# Tuning an antibody against a phage protein

The target is a phage protein of the N4 Gp49/phage Sf6 gene 66 family, from Pseudomonadota. Its binding site is largely helical, with contributions from strands and loops, and mixes charged side chains with hydrophobic ones.

Target sequence: MTNESEIEAEIQATGKTAPRLTPDAIDATIVSEMYHVFPGTTLTICALTLRNGYIVTGESAAASPENFDANIGRKIARDNARNKIWGLEGYLLRERLSQV

The binder is an antibody Fv, with its heavy and light chains each numbered sequentially.

Starting design: VH: QVQLVQSGAEVKKPGASVKVSCKGSGYTFTSAYMHWVRQAPGQRLEWIGEIYPRLRPTKYNQKFKGRVTLTVDISASTAYMELSSLRSEDTAVYYCARLGFRSSLLFFDIWGQGTLVTVSS VL: DVVMTQSPLSLPVTPGEPASISCRSSQSLSYGKGKTLLNWYLQKPGQSPQLLIYGVSNRASGVPDRFSGSGSGTDFTLKISRVEAEDVGVYYCMQVTKDTFTFGQGTKVEIK

Predicted starting complex, target first:
């Protein structure tokens, strides 16, 4: 998977002058974060609430209870939730451009 | 460009405190964990702690036993590390580093230039 | 506490020859489905550390393909297929299990 910097560089290289997605634009859509660790498991769910009220979720799980760490789980779950925003904003940008 | 720019070198006496700043630019400051790492002369890199600017939770390496405090000023996109009760063994270069993610992996993707703190009597 | 041990601590190399650096952890660095939280950093003389390899074998952006990482469980290796003058510096492995970040001692690579 291409990292966010490589995605931005590819967009610039195509010579497009239309609005584009950036890591800052994705992060600016997030207005709140919530987390839950399911008791008796290594599963952590992150829920990110976006500016428009939409909610994306992401999850993480350790391979075994011995490897579980609540803080690591929160960090990974958040990143997985955030990655879904990238897809959603990309779709919205293409939709706007198609309506010109 | 994503950049982390730190405050300048400090010379301190034992027992004093030092506060090092790290200004982030080129990214949304509140969306990424900021970490602090130090390197004493001739020694390995040593993790100090982290802060998540959006919610302000912190986690510290227990070696510092409450001598370290991490804070942020969101309006200035700046993180701070304060180390109190300085000892000569605290002489080191102190780095801030941004925690990056990819495919559920964690790593320090951007580092500050380092701040030399010298503790001598 | 996870202890990270590198070998060798000093590695003089001839330009154009391969180099290999070992990193061993006191416990497994596996977290979940195929996720191993082991990274490599290079600190060139007078510079800050820079990310070289993340998650055992993934090269960071801009890192030449002469750098490769491998390993699993507790044993990890960084290889440089043909050392160049710009590769001198101290190489560190780092682990992130239990949300504590621990570096190895460092391996100083220098041209002999």
């Amino acid at each position: 998977m291409t990292n966010e910097s490589e995605i931005e560089a590819e967009i610039q290289a195509t010579g497009k002058t239309a609005p584009r997605l950036t890591p800052d634009a994705i992060d600016a859509t997030i207005v709140s974060e919530m987390y839950h660790v399911f008791p008796g498991t290594t599963l952590t769910i992150c829920a990110l609430t976006l500016r428009n009220g939409y909610i994306v979720t992401g999850e993480s799980a350790a391979a075994s209870p011995e490897n579980f760490d609540a803080n690591i789980g929160r960090k990974i779950a958040r990143d997985n939730a955030r990655n879904k925003i990238w897809g959603l904003e990309g779709y919205l940008l293409r939709e706007r451009l198609s309506q010109v | 460009q994503v950049q982390l720019v730190q405050s300048g070198a400090e010379v301190k006496k034992p027992g004093a405190s030092v506060k090092v700043s790290c200004k982030g630019s080129g990214y949304t400051f509140t969306s990424a964990y900021m970490h602090w790492v130090r390197q004493a002369p001739g020694q390995r890199l040593e993790w100090i702690g982290e802060i998540y600017p959006r919610l302000r939770p912190t986690k510290y390496n227990q070696k510092f036993k409450g001598r370290v405090t991490l804070t942020v000023d969101i309006s200035a996109s700046t993180a701070y590390m304060e180390l109190s009760s300085l000892r000569s063994e605290d002489t080191a270069v102190y780095y801030c580093a941004r925690l990056g993610f990819r495919s559920s992996l964690l790593f320090f993707d951007i580092w500050g230039q380092g701040t030399l703190v010298t503790v001598s009597s | 506490d996870v202890v990270m041990t590198q070998s060798p601590l000093s590695l003089p190399v001839t330009p154009g020859e391969p180099a290999s650096i070992s990193c061993r952890s006191s416990q497994s660095l596996s977290y979940g489905k195929g996720k191993t939280l082991l990274n490599w950093y290079l600190q060139k003389p007078g510079q800050s550390p820079q990310l070289l390899i993340y998650g055992v074998s993934n090269r960071a952006s801009g890192v030449p393909d002469r750098f490769s990482g491998s390993g699993s469980g507790t044993d990890f290796t960084l290889k440089i297929s043909r050392v160049e003058a710009e590769d001198v510096g101290v190489y560190y492995c780092m682990q992130v299990t239990k949300d504590t970040f621990t570096f190895g001692q460092g391996t100083k690579v220098e041209i002999k």

Every structure and binding outcome here is computed, not measured. Each round mutates the current lead, the best design up to that point, and is compared with it.

## The heavy loops and CDR-L1

Round 1. Heavy Ser104 in CDR-H3 rests against target Ile76 and hydrogen-bonds to target Asn80. What does S104I do?

Prediction: The calculation strongly disfavors it and yields no reliable pose. Isoleucine has no hydroxyl to offer the asparagine, and its branched side chain may crowd the helix.

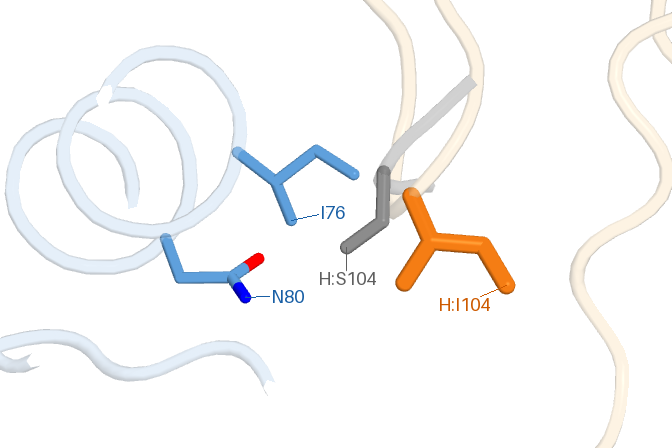
Heavy S104I overlaid on the lead's pose, with the old side chain gray, the new one orange, and target Ile76 and Asn80 blue. The close-ups each come from a single predicted structure, whose polar contacts are dashed; the description keeps to bonds found in a majority of the models.

Round 2. Heavy Thr28 in CDR-H1 hydrogen-bonds to target Asp24 through both backbone and side chain, and touches target Asp27. The backbone of light Ser30 in CDR-L1 bonds to target Asn67. How do heavy T28I and light S30V fare together?

Prediction: Predicted binding is sharply reduced, and the binder's placement becomes uncertain. Losing the threonine hydroxyl is a plausible cause, though either mutation could contribute.

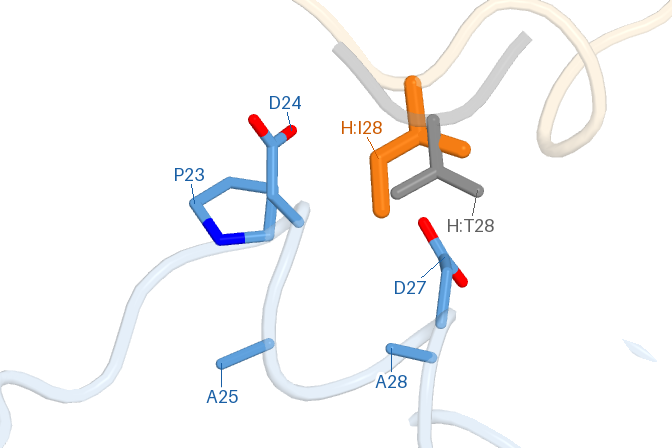
Heavy T28I near target Asp24 and Asp27.

Round 3. Heavy Ser31 in CDR-H1 sits against target Asp27 and hydrogen-bonds to it. What follows from S31W?

Prediction: It is predicted to be very damaging, with no dependable structure for the complex. An indole ring probably needs more room than this spot offers.

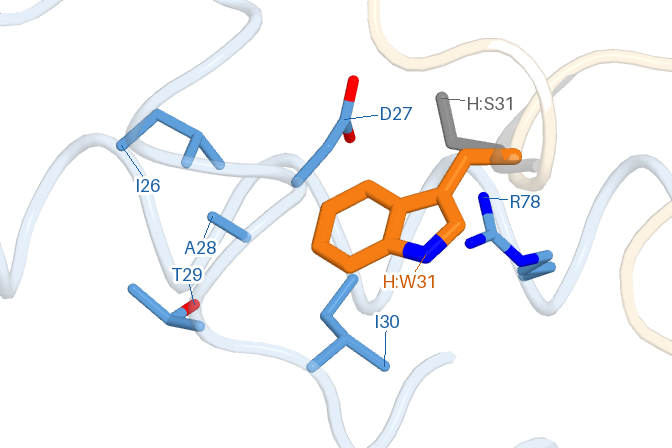
Heavy S31W overlaid on the lead's pose beside target Asp27, Ile30 and Arg78.

Round 4. Heavy Arg54 in CDR-H2 forms a salt bridge with target Glu33 and bonds to the target Ile30 backbone, while lying near the like-charged target Arg78. What happens with R54L?

Prediction: The variant is far inferior by the score and cannot be placed reliably. Leucine removes any repulsion, but the lost polar contacts apparently matter more.

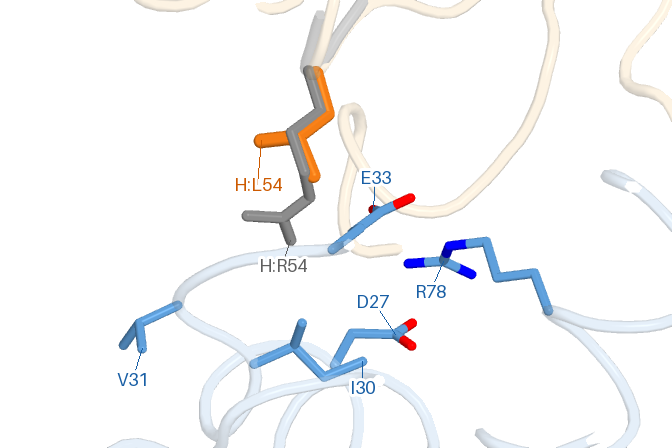
Heavy R54L overlaid on the lead's pose near target Ile30, Glu33 and Arg78.

Round 5. Light Tyr31 in CDR-L1 nestles among target Ala62, Asn67, Phe68, Ile72 and Ile76, and bonds to the backbones of target Ala63 and Gly73. Heavy Arg102 in CDR-H3 has no consistent partner. What about light Y31I with heavy R102Q?

Prediction: The pair is predicted to impair binding severely, and no clear pose emerges. The well-connected tyrosine is the likelier loss, although neither mutation is tested alone.

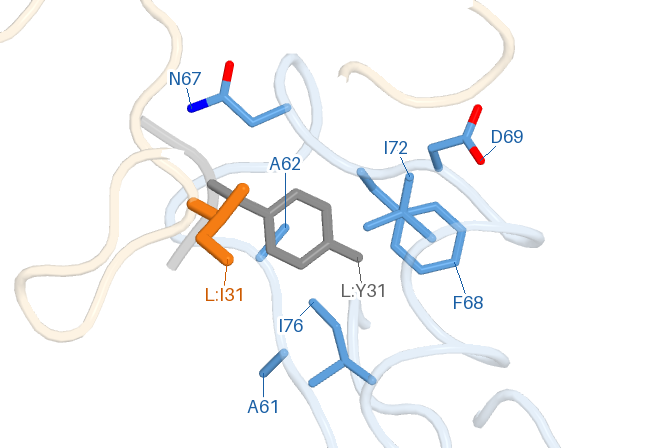
Light Y31I overlaid on the lead's pose among target Ala62, Phe68, Ile72 and Ile76.

Round 6. Heavy Pro57 in CDR-H2 makes no lasting contact with the target. What does P57E change?

Prediction: Predicted binding is improved, and this variant becomes the current lead. Heavy Glu57 forms a salt bridge with target Arg74, which seems to outweigh the loss of light Tyr31's bond to target Gly73.

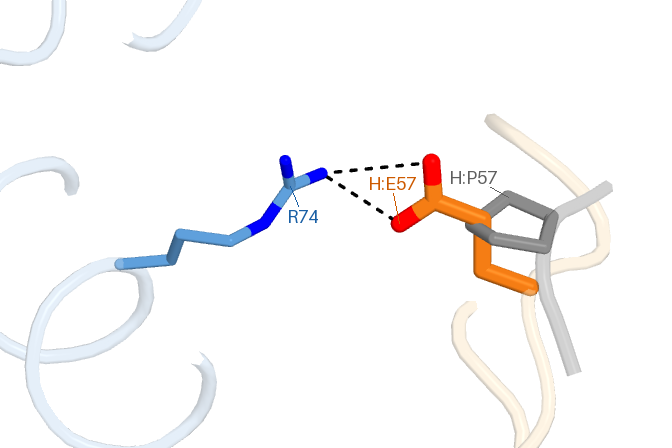
Heavy P57E beside target Arg74.

## The light loops and their heavy-chain partners

Round 7. In CDR-L1, light Gln27 grazes target Asn67, while light Ser30 makes its backbone bond to that residue. How does the design respond to light Q27F and S30L?

Prediction: The calculation favors the pair, and both are carried forward. Light Phe27 lies against target Glu66 and Asn67, while light Leu30 keeps the backbone bond and reaches target Ala63. Added packing probably helps, even as light Asp99 loses its salt bridge to target Lys75, but neither mutation can be credited alone.

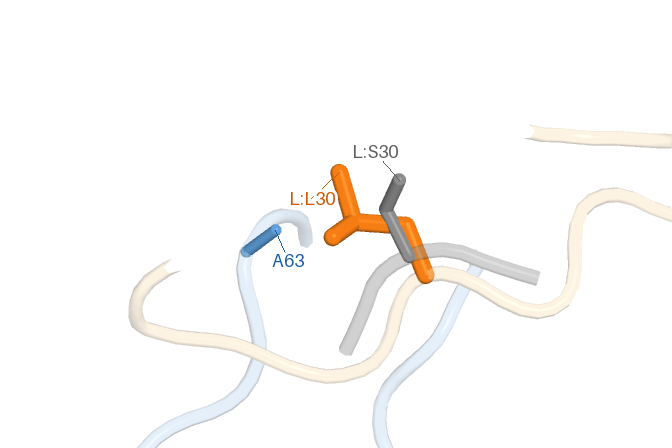
Light S30L beside target Ala63.

Round 8. Heavy Arg54 still pairs with target Glu33, and light Tyr31 contacts target Ala62, Phe68, Ile72 and Ile76. What comes of heavy R54W with light Y31I?

Prediction: This combination is heavily disfavored by the calculation, leaving no trustworthy pose. As rounds 4 and 5 suggest, both the charge and the tyrosine ring may be hard to replace.

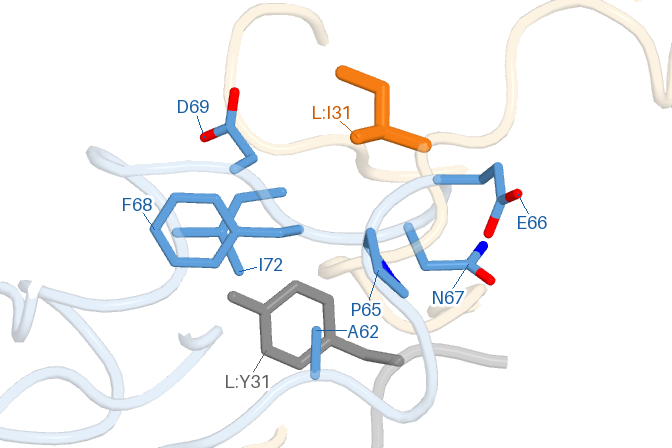
Light Y31I overlaid on the lead's pose near target Ala62, Phe68, Asp69 and Ile72.

Round 9. Light Val96 in CDR-L3 leans on target Ile72. What is the effect of V96I?

Prediction: Predicted binding is essentially unchanged, so the lead keeps valine. Isoleucine touches the same residue, and its extra carbon seems to add little.

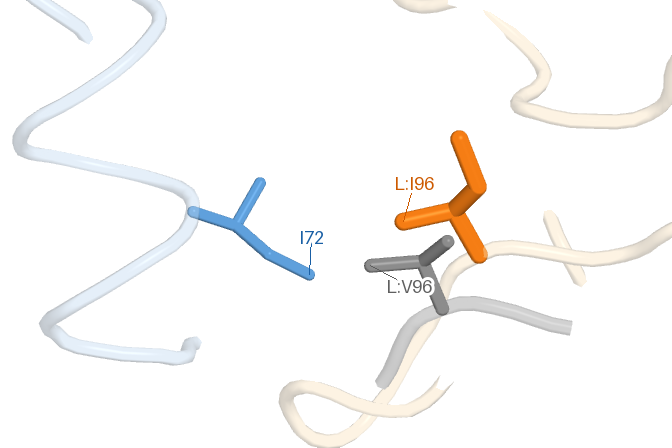
Light V96I beside target Ile72.

Round 10. Heavy Tyr52 in CDR-H2 packs against and hydrogen-bonds to target Glu33 and Arg78. Light Asp99 in CDR-L3 bonds to target Asn71 and, through its backbone, to the like-charged target Asp69. How do heavy Y52K and light D99S compare with the lead?

Prediction: They are far inferior by the score, and the binding arrangement is unresolved. Lysine might repel target Arg78, and serine might fall short of target Asn71.

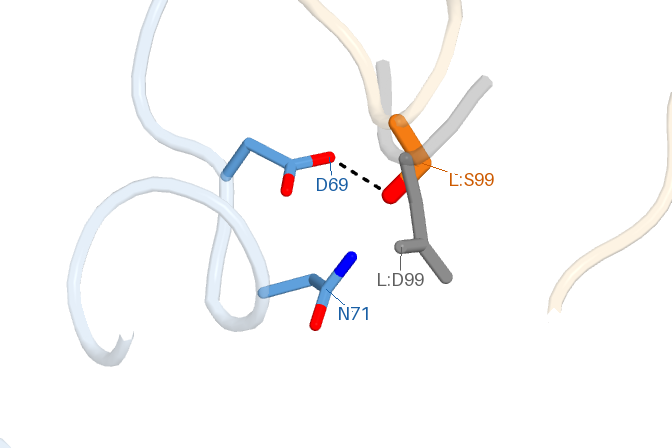
Light D99S near target Asp69 and Asn71.

Round 11. Heavy Ser31 now only touches target Asp27, and heavy Ser104 bonds to target Asn80. What do heavy S31N and S104F bring?

Prediction: Together they are predicted to impair binding. Heavy Asn31 gains hydrogen bonds to target Asp27, and heavy Phe104 covers target Ile76 and Asn80. The serine's bond to target Asn80 disappears, however, which may matter more.

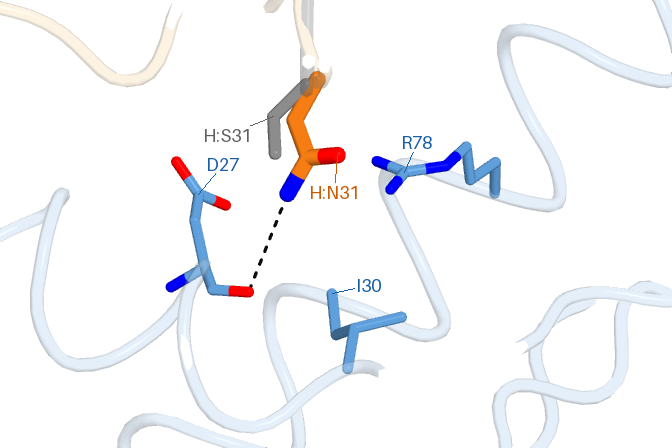
Heavy S31N near target Asp27, Ile30 and Arg78.

Round 12. Heavy Tyr52 spans target Glu33 and Arg78, while light Thr97 in CDR-L3 brushes target Asn67 and Ile72. What about heavy Y52R with light T97N?

Prediction: Predicted binding is reduced. Heavy Arg52 forms a salt bridge with target Glu33 but sits near target Arg78, and light Asn97 bonds to the target Asn67 backbone. CDR-H1 also loses its packing against target Asp27. A neutral tyrosine may suit these oppositely charged neighbors better than arginine or lysine, though neither is tested alone.

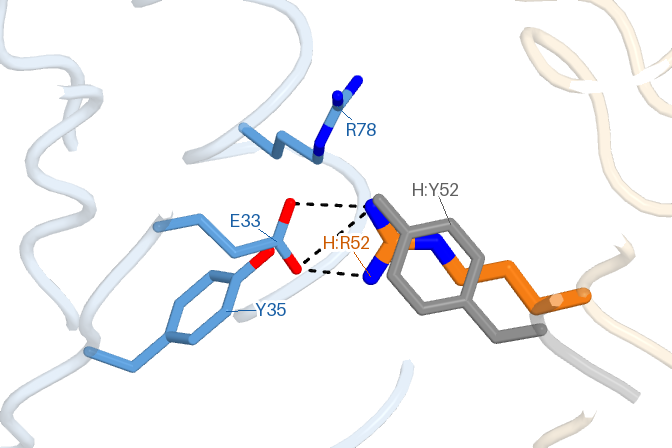
Heavy Y52R near target Glu33, Tyr35 and Arg78.

Round 13. Heavy Ser104 bonds to target Asn80, and light Gly32 in CDR-L1 skims target Ala61, Ala62 and Ala63. How do heavy S104Y and light G32W fare?

Prediction: The calculation strongly disfavors them. Light Trp32 contacts target Glu59, Ser60, Ala61 and Ile76, and bonds to the target Ala61 backbone. Yet heavy Tyr104 touches target Asn80 without a hydrogen bond, and light Tyr31 loses contact with target Phe68. The added bulk may disturb the existing fit.

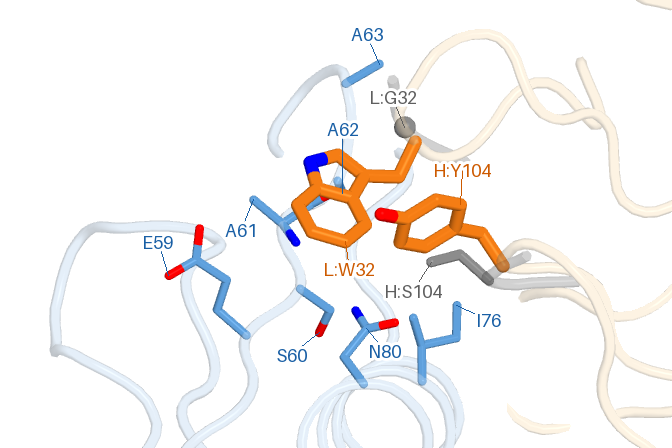
Light G32W and heavy S104Y with target Glu59, Ala61, Ile76 and Asn80.

## Around target Asn67

Round 14. Light Lys98 in CDR-L3 has only glancing contact with target Asp69 and Ile72. What does K98Y do?

Prediction: It is inferior by the score. The tyrosine touches and hydrogen-bonds to target Asn67, but light Ser28 loses its backbone bond there and light Val96 leaves target Ile72. Removing a positive charge near acidic target residues may also cost something.

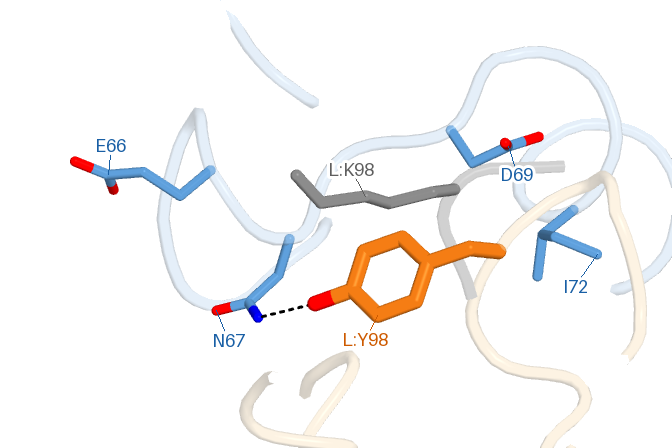
Light K98Y near target Glu66, Asn67, Asp69 and Ile72, with the lead overlaid on the variant's pose.

Round 15. Light Leu30 touches target Ala63 and makes a backbone bond to target Asn67. What happens with L30V?

Prediction: It is predicted to be tolerated, and the lead keeps leucine. The backbone bond survives, while the lost packing appears dispensable. This points toward heavy T28I as the problem in round 2, although the surrounding sequence differs.

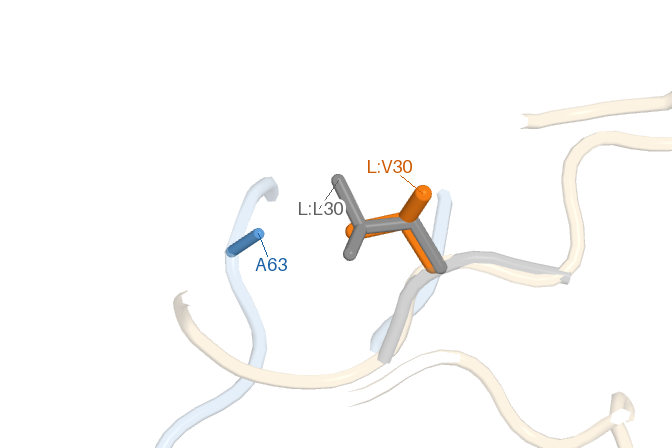
Light L30V beside target Ala63.

Round 16. Light Thr97 lies just within reach of target Asn67 and Ile72. What follows from T97V?

Prediction: It is predicted to be advantageous and joins the lead. Valine itself makes only faint contact with target Asn67, Asp69 and Ile72, which does not explain the gain. The effect may be indirect: light Lys98 now bonds to the backbones of target Glu66 and Phe68, and light Tyr31 to that of target Gly73, although light Val96 loses its packing.

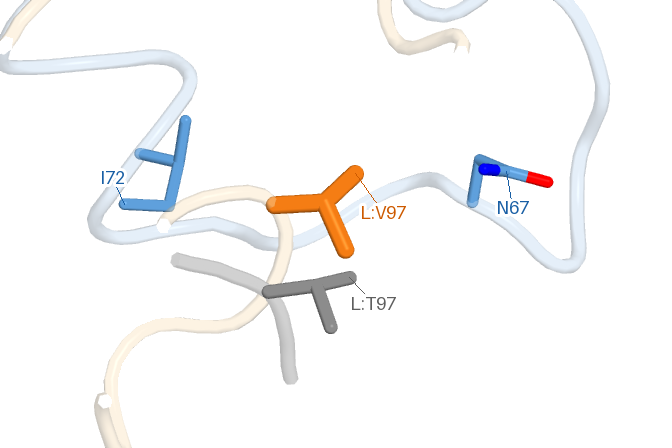
Light T97V near target Asn67 and Ile72.

## The whole interface

The best design carries heavy P57E with light Q27F, S30L and T97V. It is far superior to the start by the score, and its interface is modelled with confidence.

Final design: VH: QVQLVQSGAEVKKPGASVKVSCKGSGYTFTSAYMHWVRQAPGQRLEWIGEIYPRLRETKYNQKFKGRVTLTVDISASTAYMELSSLRSEDTAVYYCARLGFRSSLLFFDIWGQGTLVTVSS VL: DVVMTQSPLSLPVTPGEPASISCRSSFSLLYGKGKTLLNWYLQKPGQSPQLLIYGVSNRASGVPDRFSGSGSGTDFTLKISRVEAEDVGVYYCMQVVKDTFTFGQGTKVEIK

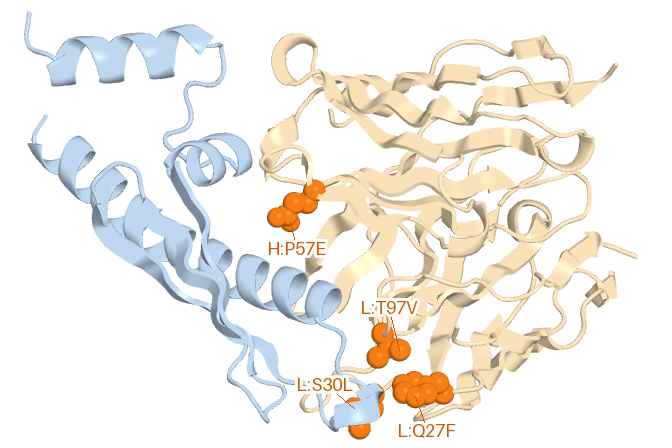
The final complex, with the target pale blue, the binder pale orange, and side chains that differ from the start as orange spheres.

On the heavy chain, the predictions favor complementary charges: Arg54 for target Glu33 and Glu57 for target Arg74, alongside the unmutated Glu50 facing target Lys75. They prefer small hydroxyl side chains at heavy 31 and 104, opposite target Asp27 and Asn80. Paired mutations also suggest keeping heavy Thr28 and the neutral, aromatic heavy Tyr52.

On the light chain, the favored design sets Tyr31 against target Ala62, Ile72 and Ile76, and Asp99 by target Asn71 and Lys75. It has an aromatic ring at light 27, valine at 97 and lysine at 98, while light 30 and 96 accept modest changes in aliphatic size.

The predictions argue against bulky residues at heavy 31 and 104, hydrophobic replacements for heavy Arg54 and, less certainly, positive charge at heavy 52 or removal of the light Tyr31 ring. New contacts alone are a poor guide, so weigh each against the interactions it displaces.